Fitting an antibody to a VapB-type antitoxin

A protein surface that mixes leucines and aromatic rings with lysine, arginine and glutamate poses an awkward problem. A binder gains by covering the greasy parts, but every polar group it buries along the way loses water and needs a new partner. The target here, a VapB-type antitoxin from Sulfolobaceae, offered such a surface to an antibody Fv.

Target sequence: MEPLKVKLSSGKEIVIDENVITVLNKYARTLLTLEGVAKEINLSGWEEAYDLIKSVPSWVLWTPLEMQKRSG

Starting antibody: VH: EVQLVESGGGLVQPGGSLRLSCAASGFTLIGSNMHWVRQAPGKGLEWVASIFVDDGYTSYADSVKGRFTISADTSKNTAYLQMNSLRAEDTAVYYCARFHKEPDPSPGGFSANFYWGQGTLVTVSS VL: DIQMTQSPSSLSASVGDRVTITCRASQSIYDELAWYQQKPGKAPKLLIYSASTLQSGVPSRFSGSRSGTDFTLTISSLQPEDFATYYCQQEDFKSYRWTFGQGTKVEIK

Predicted starting complex, target first:
């Protein structure tokens, strides 16, 4: 499967790979902060993480990681 | 008004089973994270299990894994905790709790709602 | 696994005192820590989330802070209604398991 790419307002492109999906799912489901998201996926700060959260389709945040992985 | 009402607690012998219910009103379980937390008499809080209702993902404390099953029935707007092979150390008040998160543009990045029921007592004794 | 060490286990203080309670994480958890208050016979009540964000409706005498892996709940001027047990809580992002601190019982002299 080809990974989703998302363009941030800065023009930066983020590949929505397994690690990013895992971190975004944690954000949606736990007390993980935007600052924590930025640190986990090496973004410049919470502002860029917020931009990412707003830029992804909502299903990326809520789709079970297990279901997204079951491509085989 | 958000409300959670636990039921199904009571006295049960070791090795027995109980099913706890957490009936929700004022919101739908869809989009919610639901949790069970217990507190033995005179003791601290112990997390038991969680379900992420939208994807059905569950997690359990080691002390209950294999014996307890958390589930949700969105058509009845109710979460459940099936407790099997009960032991004396499972004696506790069992709370259900709802976690809901709203994104917010800030370093924290969200506001949270935690709602708790008033608990139901489970006593495991001969 | 992340361990949360909460201290003290109990304390006594007078109305008006400044009270501090600490939790130490065994490794970095960023700001992913919550504080709860529990009064006898009642369900826990969320006070602080994300280490320092005050929950709506919680009095401003409550505050939270972080220094590295040390987290502090402060009550700036203890009131009679603050007699309760306080818990910190962390969620493991890998396993989604919750961990509560052992609790701190605050008694009013």
């Amino acid at each position: 499967m080809e990974p989703l790419k998302v363009k941030l307002s800065s023009g930066k492109e983020i590949v929505i790979d397994e690690n990013v999906i895992t971190v975004l799912n944690k954000y949606a489901r736990t007390l993980l902060t935007l600052e924590g998201v930025a640190k986990e996926i090496n973004l410049s700060g919470w502002e860029e993480a917020y931009d990412l959260i707003k830029s992804v389709p909502s299903w990326v945040l809520w789709t079970p990681l297990e279901m997204q992985k079951r491509s085989g | 008004e958000v409300q959670l009402v636990e039921s199904g607690g009571g006295l049960v012998q070791p090795g027995g089973s109980l099913r706890l219910s957490c009936a929700a009103s004022g919101f739908t379980l869809i989009g919610s994270n639901m949790h069970w937390v217990r507190q033995a008499p005179g003791k601290g809080l112990e997390w038991v299990a969680s379900i992420f209702v939208d994807d059905g993902y569950t997690s359990y404390a080691d002390s209950v894994k294999g014996r307890f099953t958390i589930s949700a029935d969105t058509s009845k707007n109710t979460a459940y905790l099936q407790m099997n092979s009960l032991r004396a150390e499972d004696t506790a008040v069992y709370y259900c709790a709802r976690f809901h998160k709203e994104p917010d543009p800030s370093p924290g990045g969200f506001s949270a709602n935690f709602y708790w029921g008033q608990g139901t007592l489970v006593t495991v004794s001969s | 696994d992340i361990q949360m060490t909460q201290s003290p286990s109990s304390l006594s203080a007078s109305v008006g005192d400044r009270v501090t309670i600490t939790c130490r994480a065994s490794q970095s958890i960023y700001d992913e820590l919550a504080w709860y208050q529990q009064k006898p016979g009642k369900a826990p009540k969320l006070l602080i989330y994300s280490a320092s964000t005050l929950q709506s409706g919680v009095p401003s005498r409550f505050s939270g802070s972080r220094s590295g892996t040390d987290f502090t709940l402060t009550i700036s001027s203890l009131q009679p209604e603050d007699f309760a047990t306080y818990y910190c809580q962390q969620e493991d992002f890998k396993s989604y398991r919750w961990t509560f601190g052992q609790g701190t019982k605050v008694e009013i002299k």

Every structure and effect described here was computed, by comparing predicted interfaces, and none was measured. Antibody residues carry H: or L: for the heavy or light chain and are numbered sequentially along each. Residues without a prefix belong to the target.

The starting antibody served as the first lead, although it could not be placed reliably on the target and so had no contacts to assign. The first mutant changed H:glycine 108 to tyrosine, L:aspartate 31 to tyrosine and L:lysine 94 to tryptophan. Bearing these mutations, the antibody was predicted to bind about as strongly as before. Its placement stayed uncertain, suggesting that extra aromatic surface was not enough in itself.

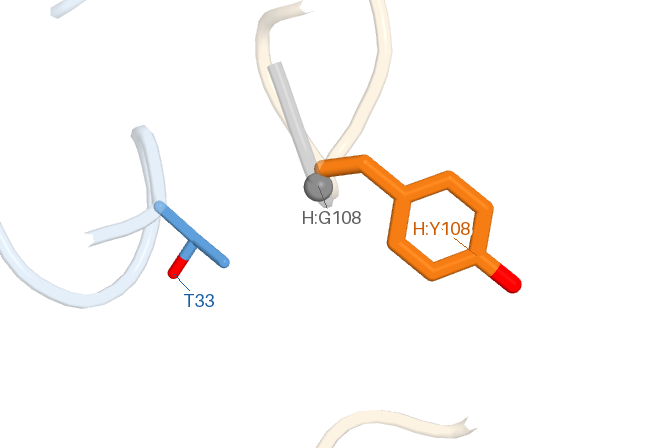
H:glycine 108 to tyrosine, with the old residue in gray, the new one in orange and the target's Thr33 in blue. Here and below, any dashes link polar atoms that lie close in one sampled model; only those that persist from model to model count as bonds in the text.

Again from the unplaced start, the next mutant changed L:tyrosine 30 to phenylalanine and L:phenylalanine 93 to tryptophan. In silico, the pair was not expected to alter affinity much. Trading one ring for another still gave no dependable binding mode.

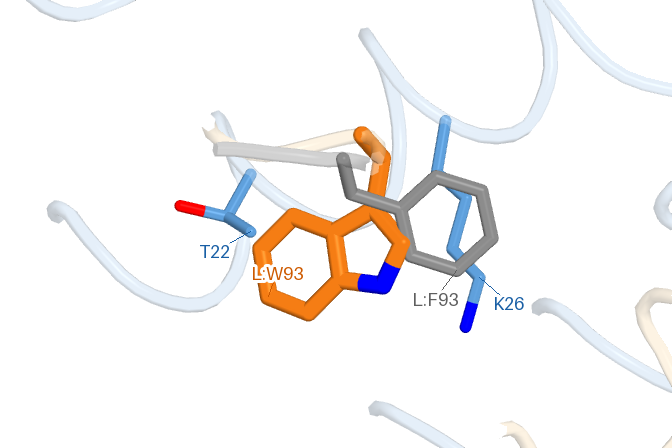
L:phenylalanine 93 to tryptophan near Thr22 and Lys26, with the old antibody laid onto the new pose.

Another pair, made on the same starting sequence, took H:proline 103 to phenylalanine and L:phenylalanine 93 to tyrosine. The predicted interaction benefited, and this mutant became the current lead. A definite complex emerged, with H:Phe103 in CDR-H3 against Tyr27, Ala28 and Trp62, and L:Tyr93 in CDR-L3 against Lys26. A ring in that aromatic patch was a plausible anchor, though the mutations arrived together and shared the credit.

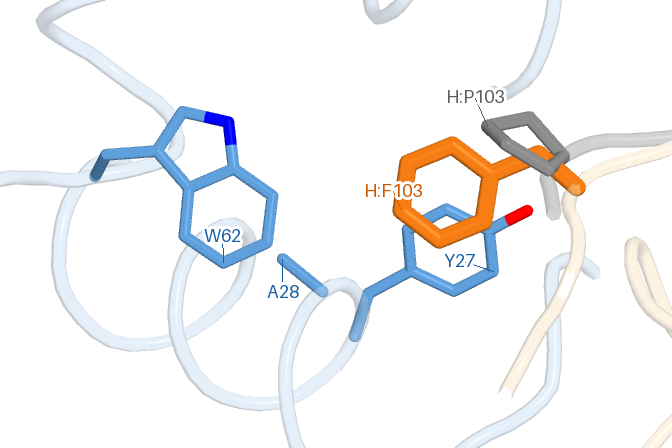
H:proline 103 to phenylalanine, with Tyr27, Ala28 and Trp62.

Next came H:phenylalanine 52 to isoleucine and L:glutamate 32 to tyrosine. The phenylalanine, in CDR-H2, had rested on Arg29 and Leu65. The glutamate, in CDR-L1, had formed a salt bridge with Lys26 and hydrogen bonds to Thr30 and the Leu32 backbone, while lying against Leu31 and Leu32. Checked in silico, this looked like a downgrade. The antibody lost its defined placement, perhaps through losing one ring or having to accommodate the other.

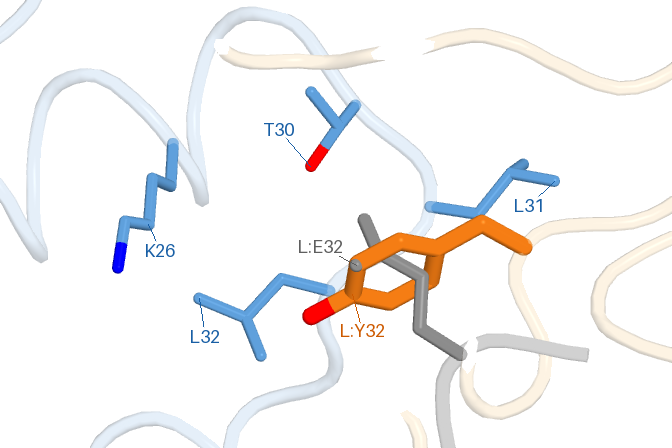
L:glutamate 32 to tyrosine, with Lys26, Thr30, Leu31 and Leu32.

L:serine 50 to asparagine was paired with L:aspartate 92 to glutamine. The serine, in CDR-L2, had hydrogen-bonded to the Leu31 backbone, while the aspartate had no consistent partner. With these mutations, the antibody was predicted to bind less strongly. No trustworthy arrangement remained from which to read a cause.

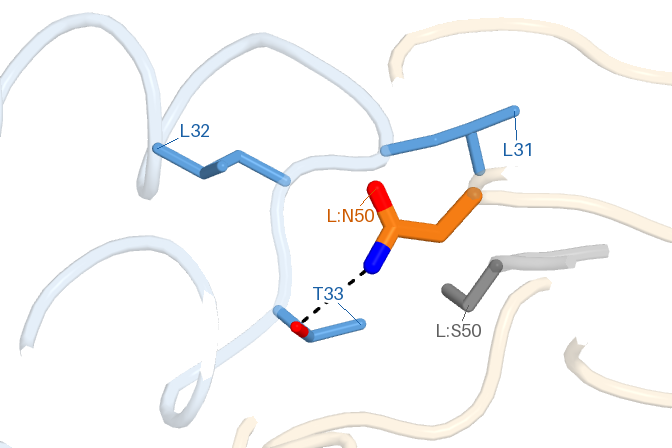
L:serine 50 to asparagine, with Leu31, Leu32 and Thr33.

A single mutation, L:glutamate 32 to valine, replaced the side chain that had made polar bonds to Lys26, Thr30 and the Leu32 backbone. In silico, it was expected to raise affinity, and it joined the current lead. The valine sat against Leu31 and Leu32. Elsewhere, L:Asp31 gained a hydrogen bond to Thr33 and L:Tyr96 met Arg29, while the heavy chain gave up contacts with Leu65 and the Arg29 backbone. A compact nonpolar group probably suited the leucines better than a charge, whose bonds may not have repaid the cost of shedding water.

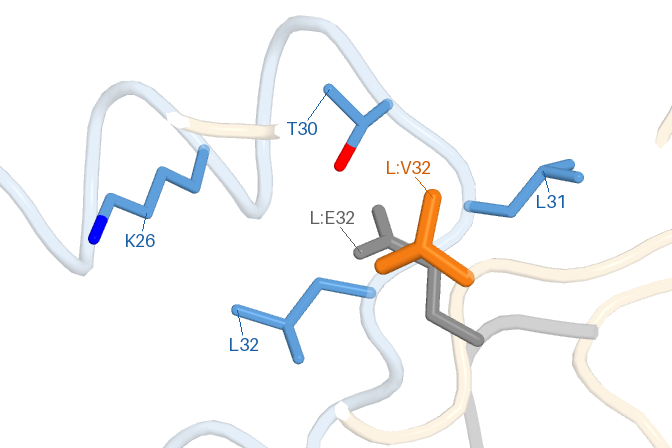
L:glutamate 32 to valine, with Lys26, Thr30, Leu31 and Leu32.

L:lysine 94 to glutamate reversed the charge of a CDR-L3 residue that had only grazed Lys26. The modelled interaction was essentially unaffected, and the current lead stood. The glutamate did form a salt bridge with Lys26, but competition from water may have left that pairing worth little.

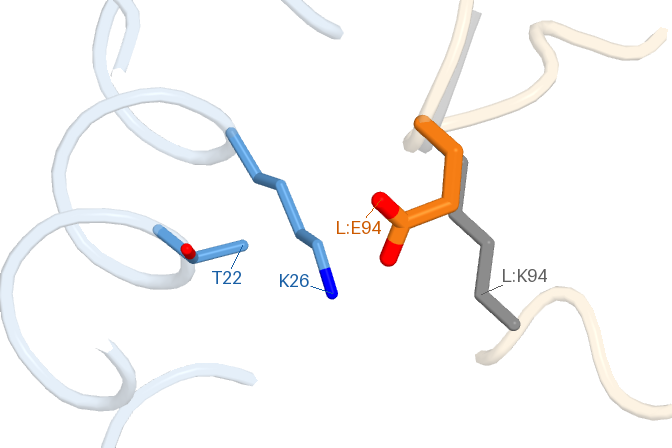
L:lysine 94 to glutamate, with Thr22 and Lys26.

The following mutant combined L:lysine 94 to glutamate with H:proline 105 to valine and L:glutamate 91 to aspartate. The proline had touched Tyr50, and L:Glu91 had touched Thr30. On computation, the trio looked like an upgrade, and all three were carried forward. H:Val105 reached Trp46 as well as Tyr50, L:Asp91 stayed on Thr30, and L:Glu94 merely brushed Lys26. Broader contact with the target's rings was a likely reason, although the valine was never tested alone.

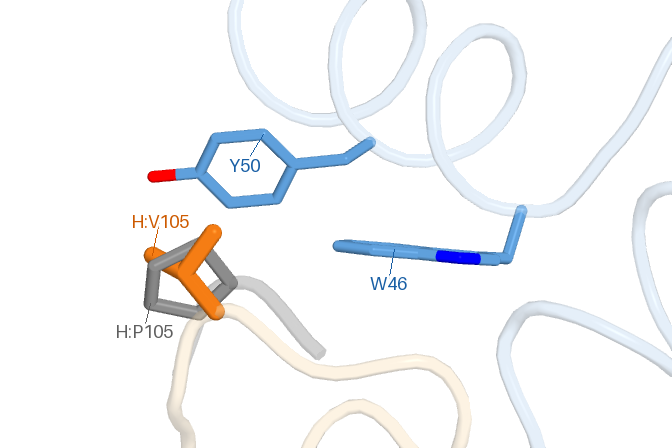
H:proline 105 to valine, with Trp46 and Tyr50.

L:serine 50 to aspartate put a charge where the serine had bonded to the Leu31 backbone. Bearing it, the antibody was predicted to bind far less strongly. The aspartate lay against Leu32 and Thr33 and hydrogen-bonded to the latter, but the antibody shifted. H:Phe103 left Ala28 and Trp62, H:Phe110 left Tyr27, and L:Asp31 gained a salt bridge to Lys39 while nearing the like-charged Glu40. The lost aromatic packing probably outweighed the new polar bonds.

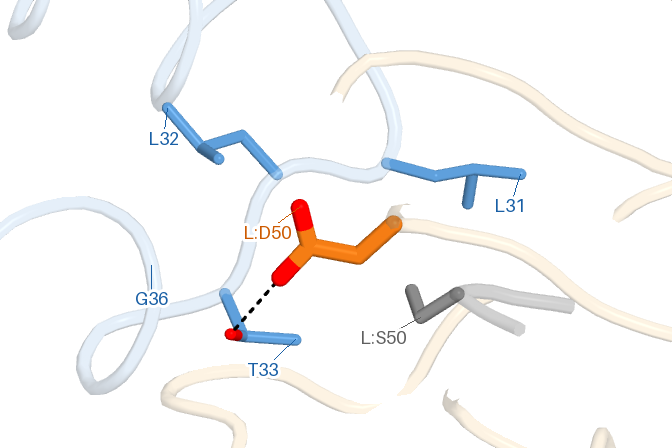
L:serine 50 to aspartate, with Leu31, Leu32, Thr33 and Gly36.

L:serine 50 to aspartate was then combined with H:glycine 108 to histidine. The glycine, in CDR-H3, had shared a backbone hydrogen bond with Leu34. In silico, the pair was expected to lower affinity. The histidine kept that bond, and both new side chains met Thr33, but L:Asp31 lost its hold on Thr33 and H:Pro107 lost its backbone bond to Leu34. The newcomers seemed to displace useful contacts.

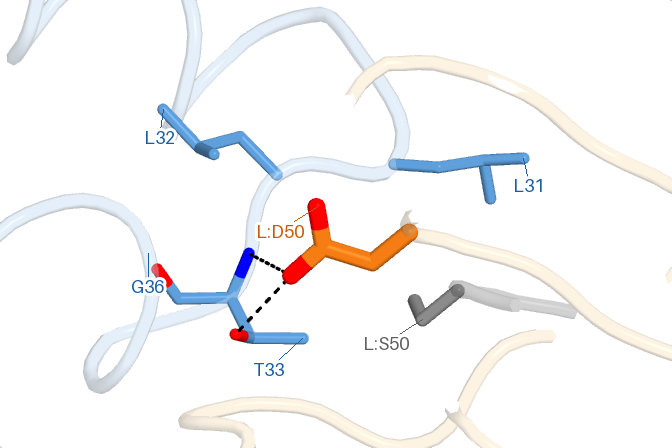
L:serine 50 to aspartate in the double mutant, with Leu31, Leu32, Thr33 and Gly36.

H:glycine 108 to histidine was also made alone, at the same backbone link to Leu34. The predicted interaction suffered. The link survived and the ring added contact with Thr33, so the contacts did not explain the decline.

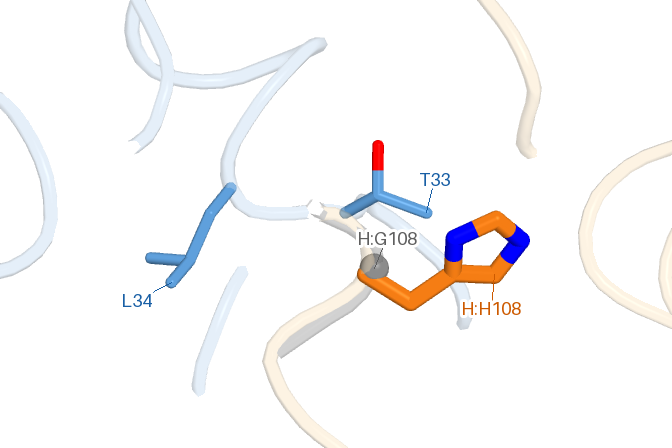
H:glycine 108 to histidine, with Thr33 and Leu34.

A triple mutant changed H:phenylalanine 103 to methionine, L:serine 50 to threonine and L:aspartate 92 to threonine. The phenylalanine had lain on Tyr27, Ala28 and Trp62, the serine had bonded to Leu31, and the aspartate had no regular contact. Checked in silico, this looked like a major downgrade. The methionine kept Tyr27 but otherwise turned to Tyr50 and Ile53. L:Thr50 moved to Thr33, which L:Asp31 released, and L:Thr92 skimmed Thr30. Giving up both the ring's seat and the serine's hydrogen bond may have been responsible.

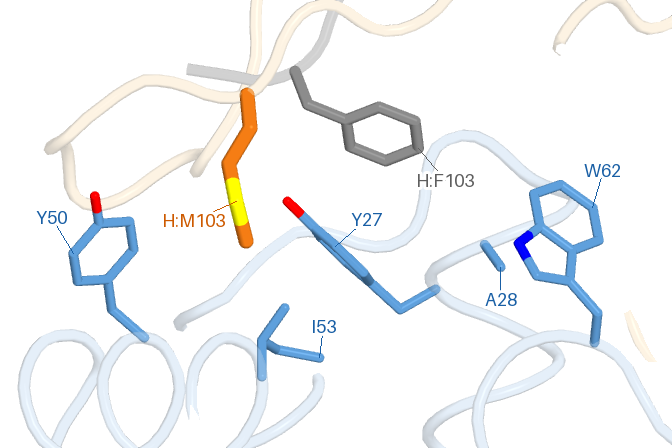
H:phenylalanine 103 to methionine, with Tyr27, Ala28, Tyr50, Ile53 and Trp62.

Another changed H:glycine 108 to tyrosine, L:tyrosine 49 to leucine and L:serine 95 to arginine. The glycine had bonded to Leu34, the framework tyrosine had covered Leu31, and the serine had no lasting contact. Carrying all three, the antibody was predicted to bind much more weakly. The leucine still reached Leu31 and the arginine found no partner, while H:Tyr108 only grazed Thr33. Backbone bonds to Leu34 disappeared, H:Phe103 lost Trp62 and H:Phe110 lost Tyr27. This suggested an unseated CDR-H3, without singling out one mutation.

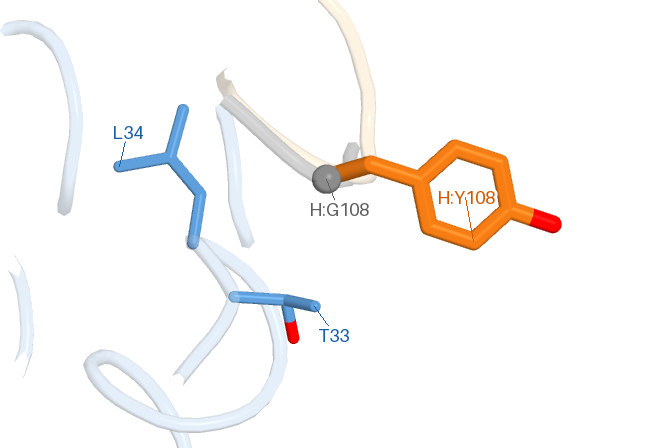
H:glycine 108 to tyrosine, with Thr33 and Leu34.

H:phenylalanine 103 to leucine changed only the residue that spanned Tyr27, Ala28 and Trp62. The calculation pointed to lower affinity. Leucine retained Tyr27 alone, implying that greasiness was insufficient and that this patch favored the reach and flat face of a ring.

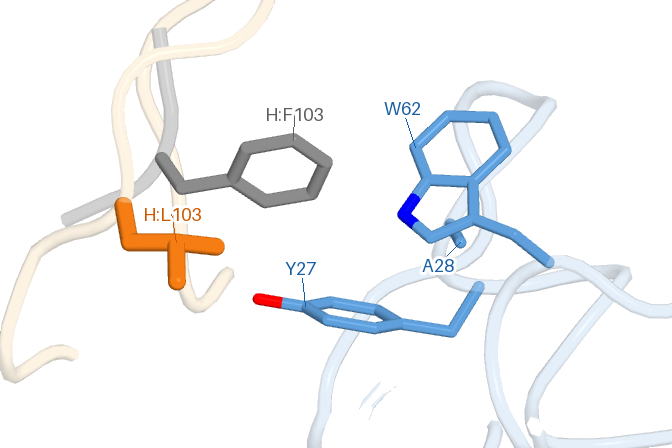
H:phenylalanine 103 to leucine, with Tyr27, Ala28 and Trp62.

H:proline 107 to tryptophan replaced a residue that had nestled against Glu35 and Trp46 and made backbone hydrogen bonds with Leu34 and Glu35. The modelled interaction suffered badly. The antibody could no longer be placed with confidence. Proline's small, rigid ring probably shaped the loop for backbone pairing in a way that bulky tryptophan could not.

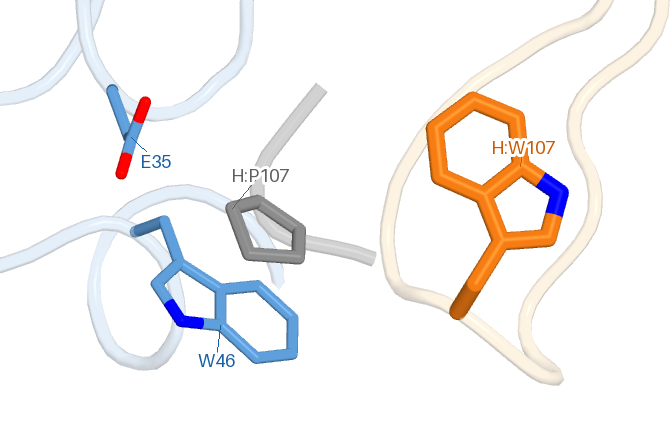
H:proline 107 to tryptophan near Glu35 and Trp46, with the mutant laid onto the earlier pose.

H:glycine 108 to histidine returned alongside H:alanine 112 to leucine and L:tyrosine 93 to phenylalanine. The glycine had paired with Leu34, the alanine had scarcely reached Leu31, and the tyrosine had touched Lys26 and Glu40, its backbone bonding to Lys26. In silico, this looked like a wash, and the current lead stayed. H:Leu112 settled on Leu31, the histidine added a hydrogen bond to Glu35, and L:Phe93 moved to Asn25. Since the histidine alone had been unfavorable, its companions apparently made up the difference.

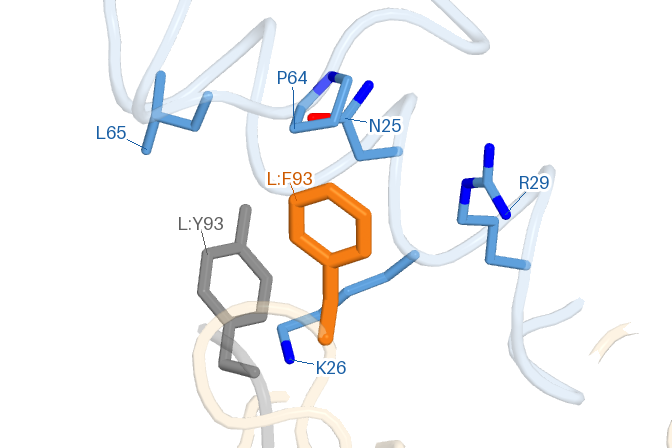
L:tyrosine 93 to phenylalanine, with Asn25, Lys26 and Arg29, and the old antibody laid onto the new pose.

H:glycine 108 to histidine and H:alanine 112 to leucine were then joined by L:serine 50 to aspartate. The old residues had supplied a backbone bond to Leu34, a faint touch on Leu31 and a bond to the Leu31 backbone, respectively. Bearing these mutations, the antibody was predicted to bind more strongly, and it became the current lead. H:Leu112 pressed on Leu31, H:His108 lay on Thr33 while still bonding to Leu34, and L:Asp50 hydrogen-bonded to Thr33's side chain and backbone. H:Lys101 also gained contact with Thr30 and Leu31. Only the leucine separated this mutant from the unfavorable histidine and aspartate pair, so it made the difference in this setting, probably by filling space beside Leu31.

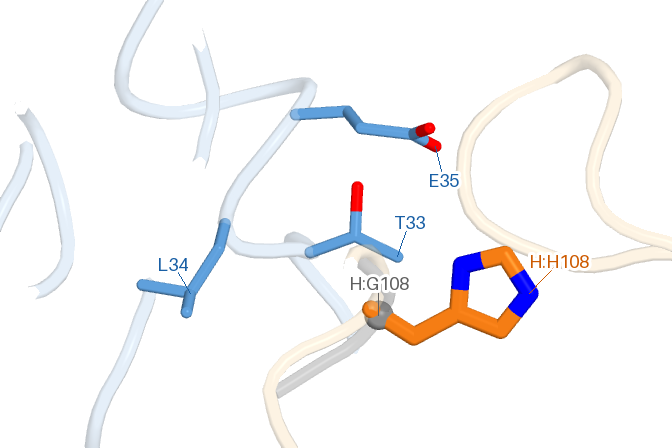
H:glycine 108 to histidine, with Thr33, Leu34 and Glu35.

That mutant was the best design overall, with a confidently modelled interface and far better predicted binding than the start. It carried H:Phe103, H:Val105, H:His108, H:Leu112, L:Val32, L:Asp50, L:Asp91, L:Tyr93 and L:Glu94.

Final antibody: VH: EVQLVESGGGLVQPGGSLRLSCAASGFTLIGSNMHWVRQAPGKGLEWVASIFVDDGYTSYADSVKGRFTISADTSKNTAYLQMNSLRAEDTAVYYCARFHKEFDVSPHGFSLNFYWGQGTLVTVSS VL: DIQMTQSPSSLSASVGDRVTITCRASQSIYDVLAWYQQKPGKAPKLLIYDASTLQSGVPSRFSGSRSGTDFTLTISSLQPEDFATYYCQQDDYESYRWTFGQGTKVEIK

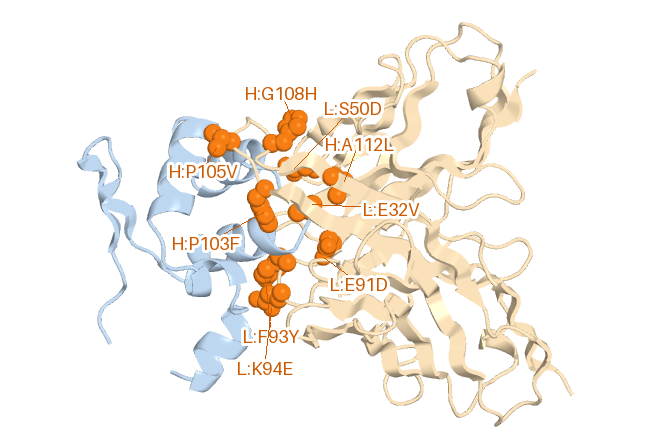
The final complex, with the target in pale blue, the antibody in pale orange and the mutated side chains as orange spheres.

Taken together, the predictions favored nonpolar cover for two parts of the target. Its aromatic region suited a phenylalanine at H:103 against Tyr27, Ala28 and Trp62, accompanied by a valine at H:105 against Trp46 and Tyr50. Its loop around Leu31 and Leu32 suited a compact valine at L:32 and a leucine at H:112, alongside the rings of H:Phe110 and L:Tyr49. Polar contacts framed these patches: H:Lys101 bonded to the target's backbone, H:Pro107 and H:His108 paired with the backbone of Glu35 and Leu34, and salt bridges joined H:Asp55 to Arg29 and L:Arg66 to Glu40.

The predictions disfavored removing the ring at H:103, putting tryptophan in place of H:Pro107, and keeping glutamate beside the leucines at L:32. Histidine at H:108 and aspartate at L:50 were liabilities alone or as a pair, and were acceptable only in designs that also had H:Leu112. New hydrogen bonds and salt bridges were a poor guide to predicted affinity, especially when they came at the expense of nonpolar packing.